Scientist: The surface this nanobody covers, on a PqqD family protein from Lachnospiraceae, is a loop and its neighboring helices, where acidic side chains border a hydrophobic patch. Each chain is numbered sequentially, with no antibody scheme.

The target is: MKRYQLRYAAGTYWLSDTNPEGSVIPRPLELNETATEIWKMLEDGKKTEEIAEIFSEGNEGQKKEIQHDIEQFIDQLRQNNIDI

The starting nanobody is: EVQLVESGGGLVQPGGSLRLSCAASGFTLSNYYMAWFRQAPGKEREGVSGIDMYSGSTYYADSVKGRFTISSDNAKNTVYLQMNSLRPEDTAVYYCARARPVTLGLFDPSVMDYWGKGTLVTVSS

Here is the predicted structure of the unmutated complex.
Amino acid sequence: MKRYQLRYAAGTYWLSDTNPEGSVIPRPLELNETATEIWKMLEDGKKTEEIAEIFSEGNEGQKKEIQHDIEQFIDQLRQNNIDI
Amino acid sequence: EVQLVESGGGLVQPGGSLRLSCAASGFTLSNYYMAWFRQAPGKEREGVSGIDMYSGSTYYADSVKGRFTISSDNAKNTVYLQMNSLRPEDTAVYYCARARPVTLGLFDPSVMDYWGKGTLVTVSS
């Protein structure tokens, strides 16, 4: 069951809680385009290393940088009470 | 050392235009989220515009849509804010900021890891 919905509005993507009465997110969270793509891959069950490989296109240094960025993104989501 | 240096601020009449520049050093823009914020005297810092350097997507606060345009020149490692149809309420110190490429909260100051010192824009008759 998907608790959080990604939707496009006003020229950007928003992440919002599908449970309006029990929401732990005070308001929808804006994502940049790169974060939106990563959210979709996480929602599909891809692991952070796999996502980093896709974005790095085989560059090992970029893969490490991107993997770290994804991990920080997941931490930011958790700080906003978003489980993934 | 990462540095962001803003320039192009000044005094301009209502309806006028200015172009702000943010020269970056110590990193290349191409993989970051870059944003402009502003702070008027006695008010909190607010987001103005942002650009996802990876995808090229641009973002604007409602109060500046249609008047301001964010852009970049990767060869000069510089981000620009073209400000048209300026109003007295646009008077503020404008700051350039950097965030990691995967950003939650497009105009949340807490996700920015580096800030410039700012450039003053005054819109007055």
């Amino acid at each position: 069951m998907k608790r959080y919905q990604l939707r496009y509005a006003a020229g950007t993507y928003w992440l919002s809680d599908t449970n309006p009465e029990g929401s732990v997110i005070p308001r929808p969270l804006e994502l940049n385009e790169t974060a939106t793509e990563i959210w979709k891959m996480l929602e599909d069950g891809k692991k952070t290393e796999e996502i980093a490989e896709i974005f790095s296109e085989g560059n090992e240094g970029q893969k490490k940088e991107i993997q770290h960025d994804i991990e920080q993104f997941i931490d930011q989501l958790r700080q906003n009470n978003i489980d993934i | 050392e990462v540095q962001l240096v803003e320039s192009g601020g000044g005094l301009v009449q209502p309806g006028g235009s200015l172009r702000l520049s943010c020269a970056a050093s110590g990193f290349t823009l191409s993989n970051y989220y870059m944003a402009w914020f502003r702070q008027a005297p006695g008010k909190e810092r607010e987001g103005v515009s942002g650009i996802d350097m990876y995808s090229g997507s641009t973002y604007y606060a409602d109060s500046v849509k249609g008047r301001f345009t964010i852009s970049s020149d990767n060869a000069k490692n510089t981000v620009y804010l073209q400000m048209n149809s300026l109003r007295p309420e646009d008077t503020a110190v404008y700051y350039c900021a950097r965030a990691r490429p995967v950003t939650l909260g497009l105009f949340d100051p807490s996700v920015m890891d580096y800030w410039g010192k700012g450039t003053l824009v005054t819109v007055s008759s």

Colleague: The binder's CDR2 meets target Asn32, Glu33 and Thr34, while CDR3 follows the loop and reaches target Asp69 and Phe73. All structures and binding outcomes here come from computation, not measurement.

Scientist: Call the best design so far the parent. What does P101S do in CDR3?

Colleague: Predicted binding is essentially unchanged, so proline stays. Serine keeps the backbone hydrogen bond to target Asn32 but loses the ring's contact with target Asp69, which apparently contributes little.

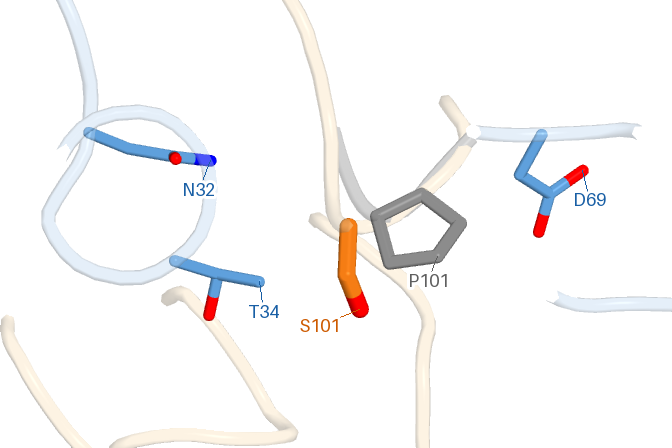
P101S is shown with target Asn32, Thr34 and Asp69, with the old side chain gray, the new one orange and target residues blue. Only one of the repeated predictions is pictured each time, with dashes for its possible hydrogen bonds; the discussion ignores those that don't recur across predictions.

Scientist: And P101K?

Colleague: It is computed to be neutral and is not kept. The backbone bond survives again, but lysine forms no salt bridge with nearby target Asp69.

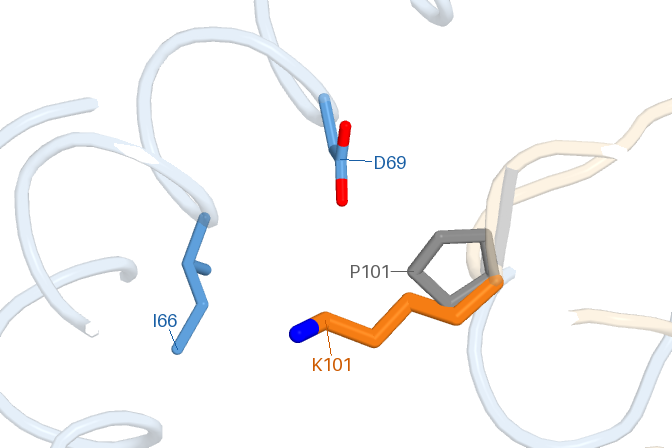
P101K is shown with target Ile66 and Asp69.

Scientist: What about Y33R, Y59F and V111Y, one in each CDR?

Colleague: This mutant underperforms in silico and cannot be placed reliably. In the parent, Tyr33 and Val111 only graze the target, while Tyr59 hydrogen-bonds to the backbone of target Glu33. Phenylalanine lacks the hydroxyl for that bond, but any of the mutations could be responsible.

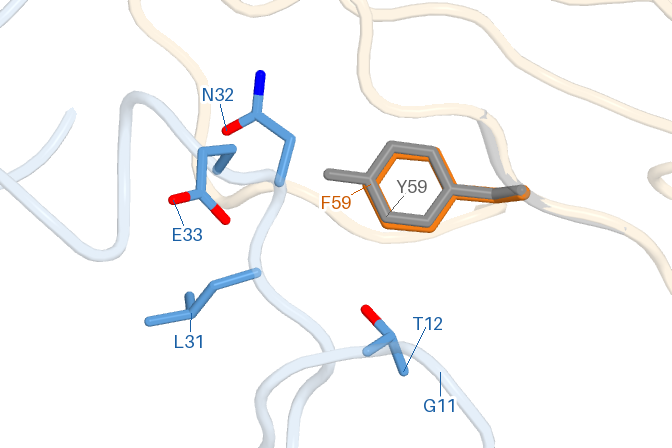
Y59F is overlaid on the parent's pose near target Thr12, Asn32 and Glu33.

Scientist: How does D52A fare in CDR2?

Colleague: It is predicted to weaken binding, and no dependable pose emerges. Binder Asp52 hydrogen-bonds to target Asn32 and Thr34 and to the backbone of Glu33 and Thr34. A carboxylate suits the exposed amides at the start of a helix, and alanine probably leaves them without a partner.

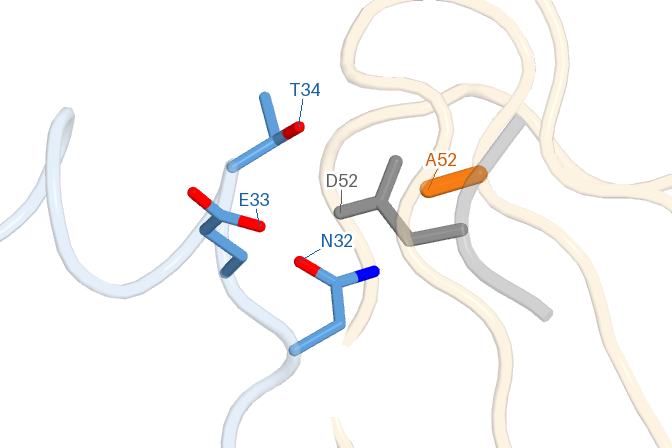
D52A is shown with target Asn32, Glu33 and Thr34.

Scientist: And Y54R, in the same loop?

Colleague: It is predicted to bind far more tightly and becomes the parent. Tyrosine simply rests against target Phe55. Arginine keeps that contact, hydrogen-bonds to target Thr34 and forms a salt bridge with target Glu37, so a long, positive side chain seems to suit this acidic edge. Binder Asp108 also pairs with target Arg27.

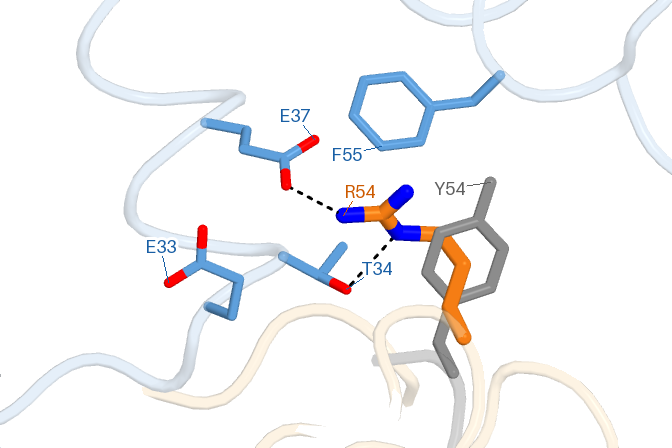
Y54R is shown with target Glu33, Thr34, Glu37 and Phe55.

Scientist: What does Y32R do in CDR1?

Colleague: It is computed to be strongly unfavorable. The tyrosine has no lasting contact, and arginine gains a salt bridge with target Glu65. However, binder Arg100 loses its bridge to target Asp69, suggesting that the new pair comes at the cost of a more useful one.

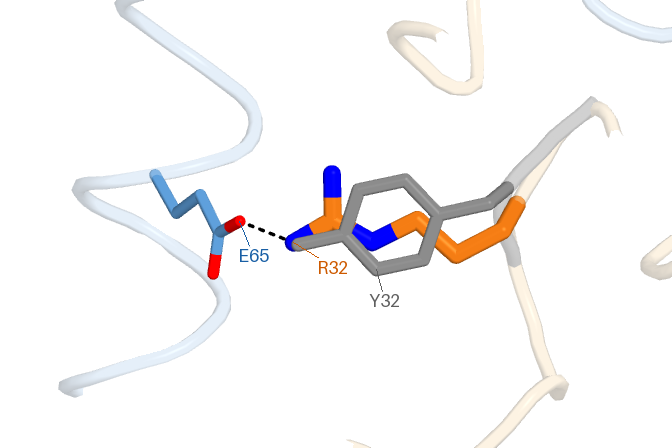
Y32R is shown with target Glu65.

Scientist: What about D52H?

Colleague: The mutant is predicted to bind much more weakly. Its placement is uncertain, but the bulkier, mostly neutral histidine probably cannot reproduce aspartate's hydrogen bonds to target Asn32 through Thr34.

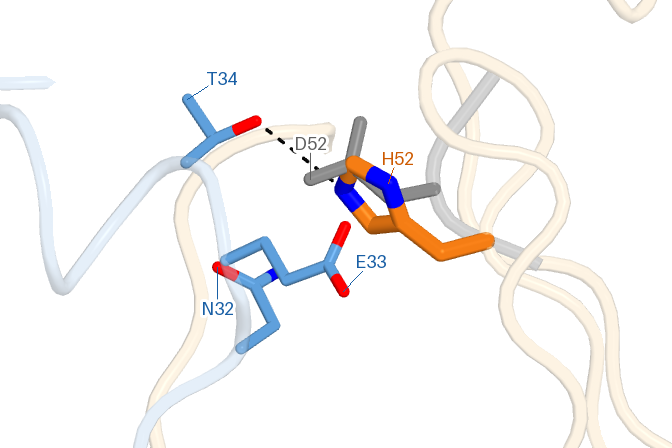
D52H is shown with target Asn32, Glu33 and Thr34.

Scientist: And P101V?

Colleague: It outperforms the parent in silico and is carried forward. Valine retains the backbone bond to target Asn32 and adds packing against target Thr34, a fit that serine and lysine lack in the earlier parent. Binder Arg54 loses its bonds to target Thr34 and Glu37, so those appear dispensable here.

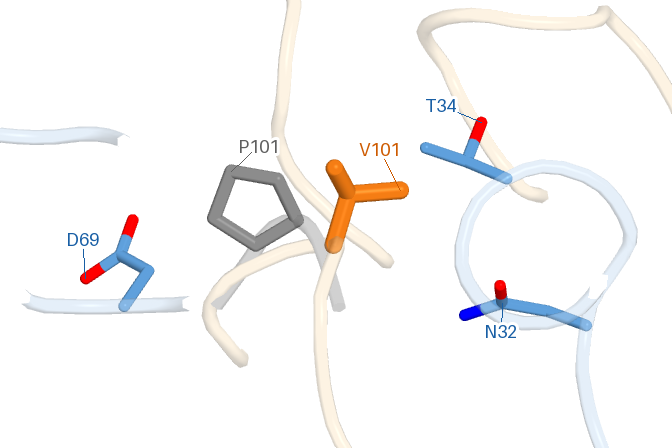
P101V is shown with target Asn32, Thr34 and Asp69.

Scientist: How does N31I do in CDR1?

Colleague: It is predicted to weaken binding greatly. Asparagine only brushes target Gln62, whereas isoleucine lies against Gln62 and Ile66. Meanwhile, binder Arg100 loses its bridge to target Asp69, and binder Val101 leaves target Thr34. The added CDR1 contact may disturb how CDR3 sits.

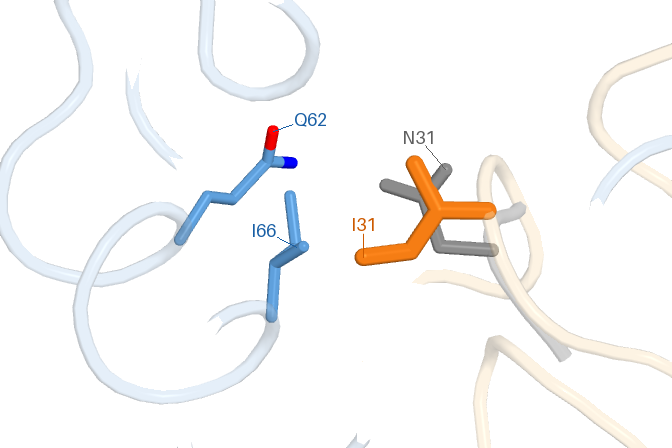
N31I is shown with target Gln62 and Ile66.

Scientist: What about T103V in CDR3?

Colleague: It ties with the parent in silico and is not adopted. Replacing the hydroxyl with a methyl gives up a hydrogen bond to target Gln76 for packing and a backbone bond at target Asn32, seemingly an even trade.

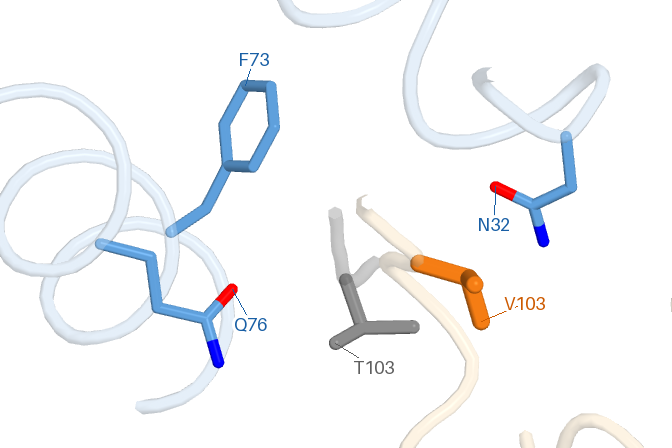
T103V is shown with target Asn32, Phe73 and Gln76.

Scientist: Suppose S55Y, T103V and V111I come together?

Colleague: The combination is predicted to strengthen binding and becomes the parent. In CDR2, Ser55 touches only target Glu33, while tyrosine spreads across Glu33, Thr34 and Glu37. Binder Val103 again trades target Gln76 for Asn32, and binder Ile111, like valine, just skims Gln76. The tyrosine's broader coverage is a plausible contributor, but no mutant isolates it.

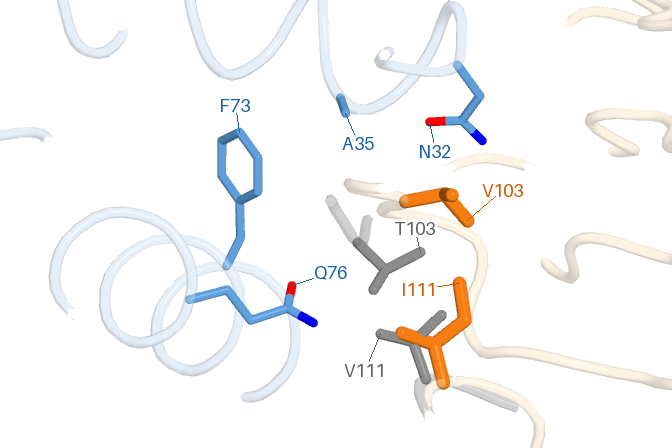
T103V and V111I are shown with target Asn32, Ala35, Phe73 and Gln76.

Scientist: What about R100L, L104G and D113S, all in CDR3?

Colleague: They are computed to be unfavorable together, and the binder shifts. Leu100 exchanges arginine's salt bridges with target Glu65 and Asp69 for packing that includes target Ile38 and Ile66. Gly104 makes a backbone bond to target Glu30 but vacates the patch around target Leu29, Leu31, Phe73 and Leu77. Binder position 113 has no stable contact either way.

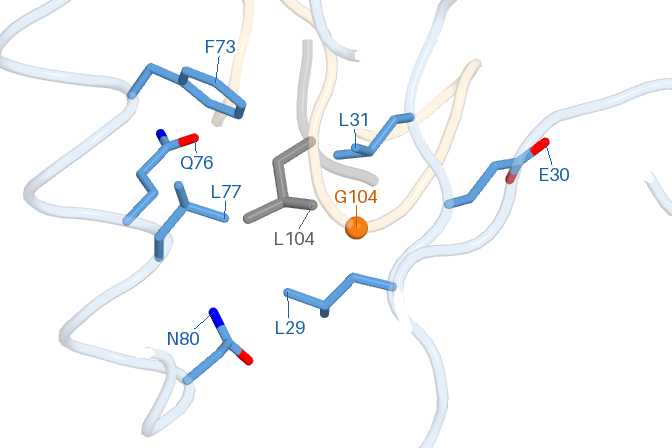
L104G is shown with target Leu29, Glu30, Leu31, Phe73 and Leu77.

Scientist: And N31I with Y55S and D113S?

Colleague: Binding is predicted to be much weaker. Binder Ile31 again meets target Gln62 and Ile66, the restored serine gives up target Thr34 and Glu37, and binder Ser113 has no steady partner. Binder Arg100 also loses its bridge to target Glu65. Several losses may be adding up.

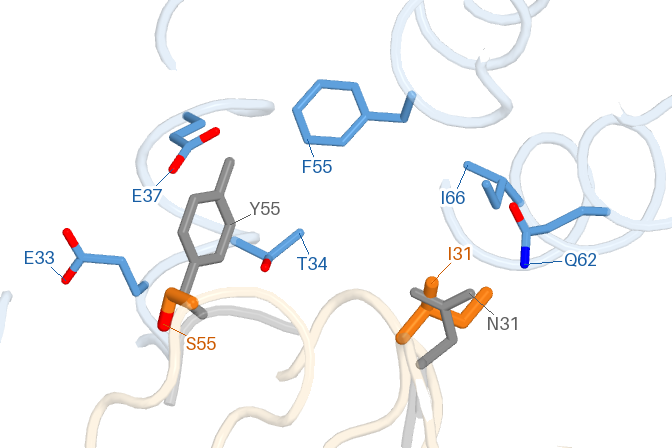
Y55S and N31I are shown with target Glu33, Thr34, Glu37, Gln62 and Ile66.

Scientist: How about N31I with R100L and L104G?

Colleague: That mutant underperforms in silico, in a displaced pose. Its Ile31 reaches target Phe55 and Ile66, and its Leu100 lies against target Ile38, Ile66 and Asp69. This packing apparently fails to make up for the lost Arg100 salt bridges and Leu104 side chain.

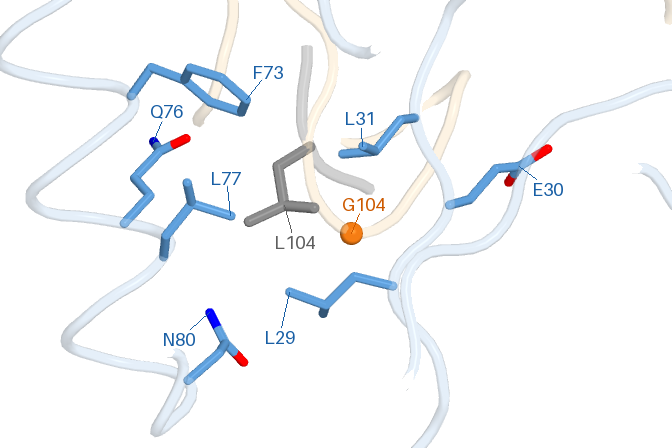
L104G is shown with target Leu29, Glu30, Leu31, Phe73 and Gln76.

Scientist: What do D52Q, V102L and L106M give?

Colleague: They are computed to be highly unfavorable, with no trustworthy pose. Glutamine removes the charge of binder Asp52 and lengthens it. In the parent, Val102 fits against target Ala35, Ile38 and Phe73, and Leu106 covers target Thr12 and Glu30 through Asn32. The earlier single mutants make position 52 a suspect, without clearing the others.

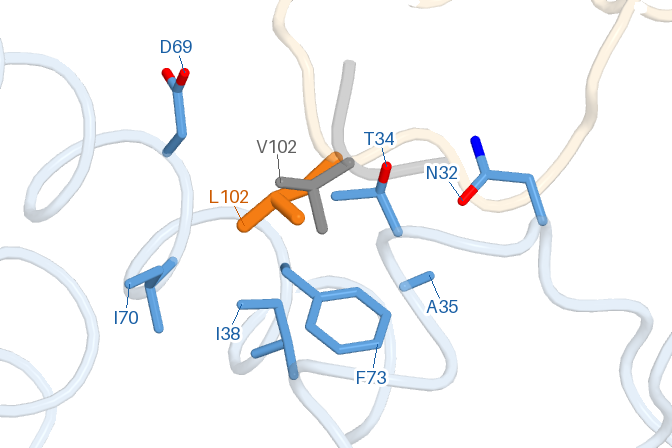
V102L is shown with target Ala35, Ile38, Asp69 and Phe73.

Scientist: And D113S alone?

Colleague: It is predicted to weaken binding. Neither side chain touches the target consistently, so direct contacts do not explain it. Binder Arg100 loses its bridges to target Glu65 and Asp69, hinting that Asp113 helps organize CDR3.

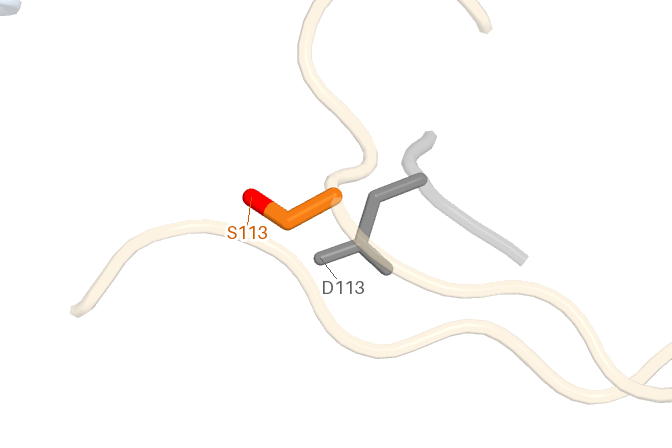
D113S is shown with no target residue close enough to draw.

Scientist: What about R100L alone?

Colleague: It underperforms by a wide margin in silico. Leucine touches target Asp69 and Gln72 but cannot pair with the charges of Glu65 and Asp69, which is the likely cost. The combinations containing both R100L and L104G suffer less, perhaps because their shifted poses give Leu100 hydrophobic neighbors.

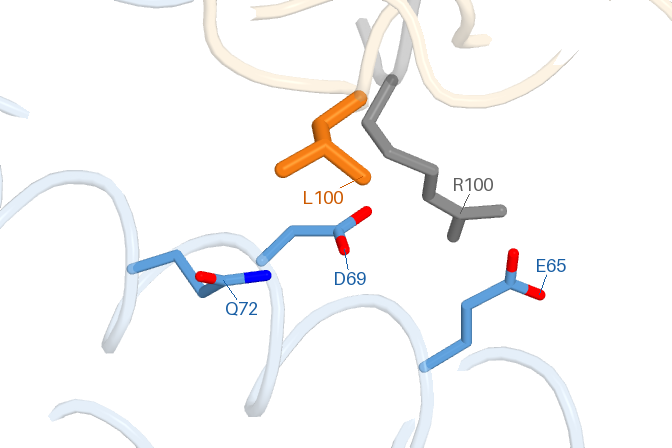
R100L is shown with target Glu65, Asp69 and Gln72.

Scientist: How does S57Y fare in CDR2?

Colleague: This mutant is predicted to bind far more weakly. Serine hydrogen-bonds to target Glu33, whereas tyrosine merely leans on it, and binder Asp52 loses its packing against target Asn32. The site seems to prefer a small hydrogen-bond donor.

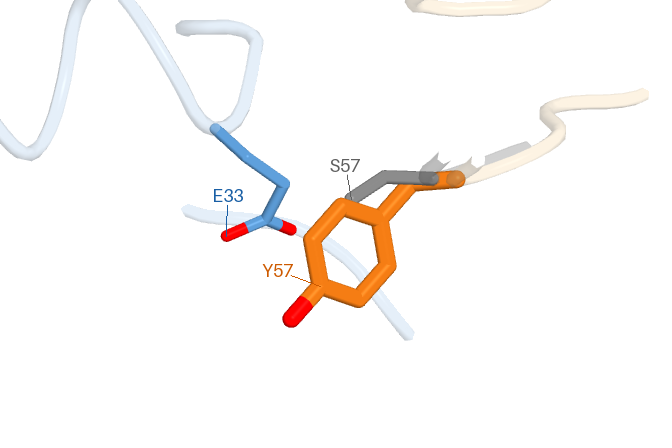
S57Y is shown with target Glu33.

Scientist: And D52L, V102W and G105N?

Colleague: Together they are computed to be very unfavorable, and the pose is unresolved. Leucine cannot make the hydrogen bonds of binder Asp52, tryptophan may overfill the space by target Ala35, Ile38 and Phe73, and asparagine may distort the glycine's backbone pairing with target Glu30. Their effects cannot be separated.

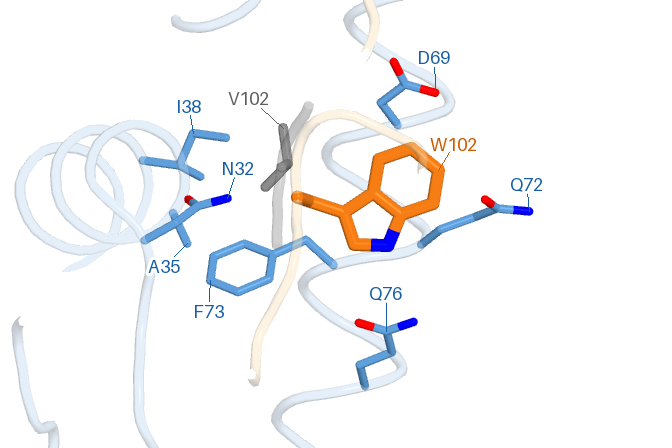
V102W is shown with target Ala35, Ile38, Asp69 and Phe73.

Scientist: Which design comes out best overall?

Colleague: The one carrying Y54R, S55Y, P101V, T103V and V111I. It is predicted to bind far more tightly than the start, with moderate confidence in the modelled interface.

Its sequence is: EVQLVESGGGLVQPGGSLRLSCAASGFTLSNYYMAWFRQAPGKEREGVSGIDMRYGSTYYADSVKGRFTISSDNAKNTVYLQMNSLRPEDTAVYYCARARVVVLGLFDPSIMDYWGKGTLVTVSS

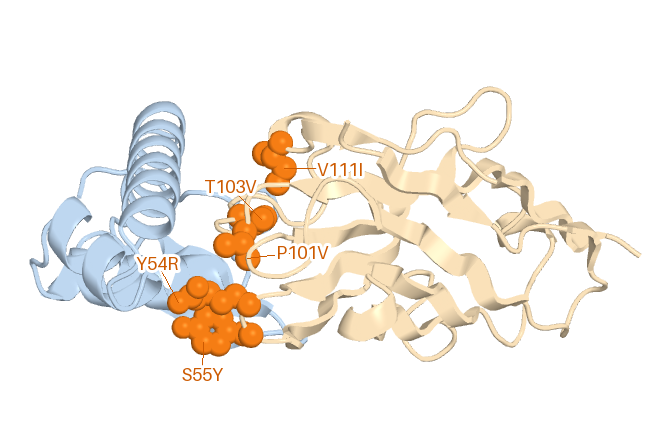
The final complex is shown with the target pale blue, the binder pale orange and side chains that differ from the start as orange spheres.

Scientist: So what does this target want from a binder?

Colleague: In CDR2, the predictions favor aspartate at 52 against the start of the target helix, and a small donor at 57 for target Glu33. They favor arginine at 54 beside target Phe55, and the best design has tyrosines at 55 and 59 covering the surrounding surface.

In CDR3, they favor arginine at 100 for target Glu65 and Asp69, and a compact valine at 101 against target Thr34. Position 103 accepts threonine or valine. Binder Val102, Leu104 and Leu106 supply hydrophobic packing and Gly105 pairs with the target's backbone, though none of these is mutated alone.

The predictions argue against replacing binder Asp52, Arg100 or Asp113, and against a bulky ring at 57. They also disfavor arginine at 32 and isoleucine at 31, where new CDR1 contacts come with disrupted salt bridges at Arg100.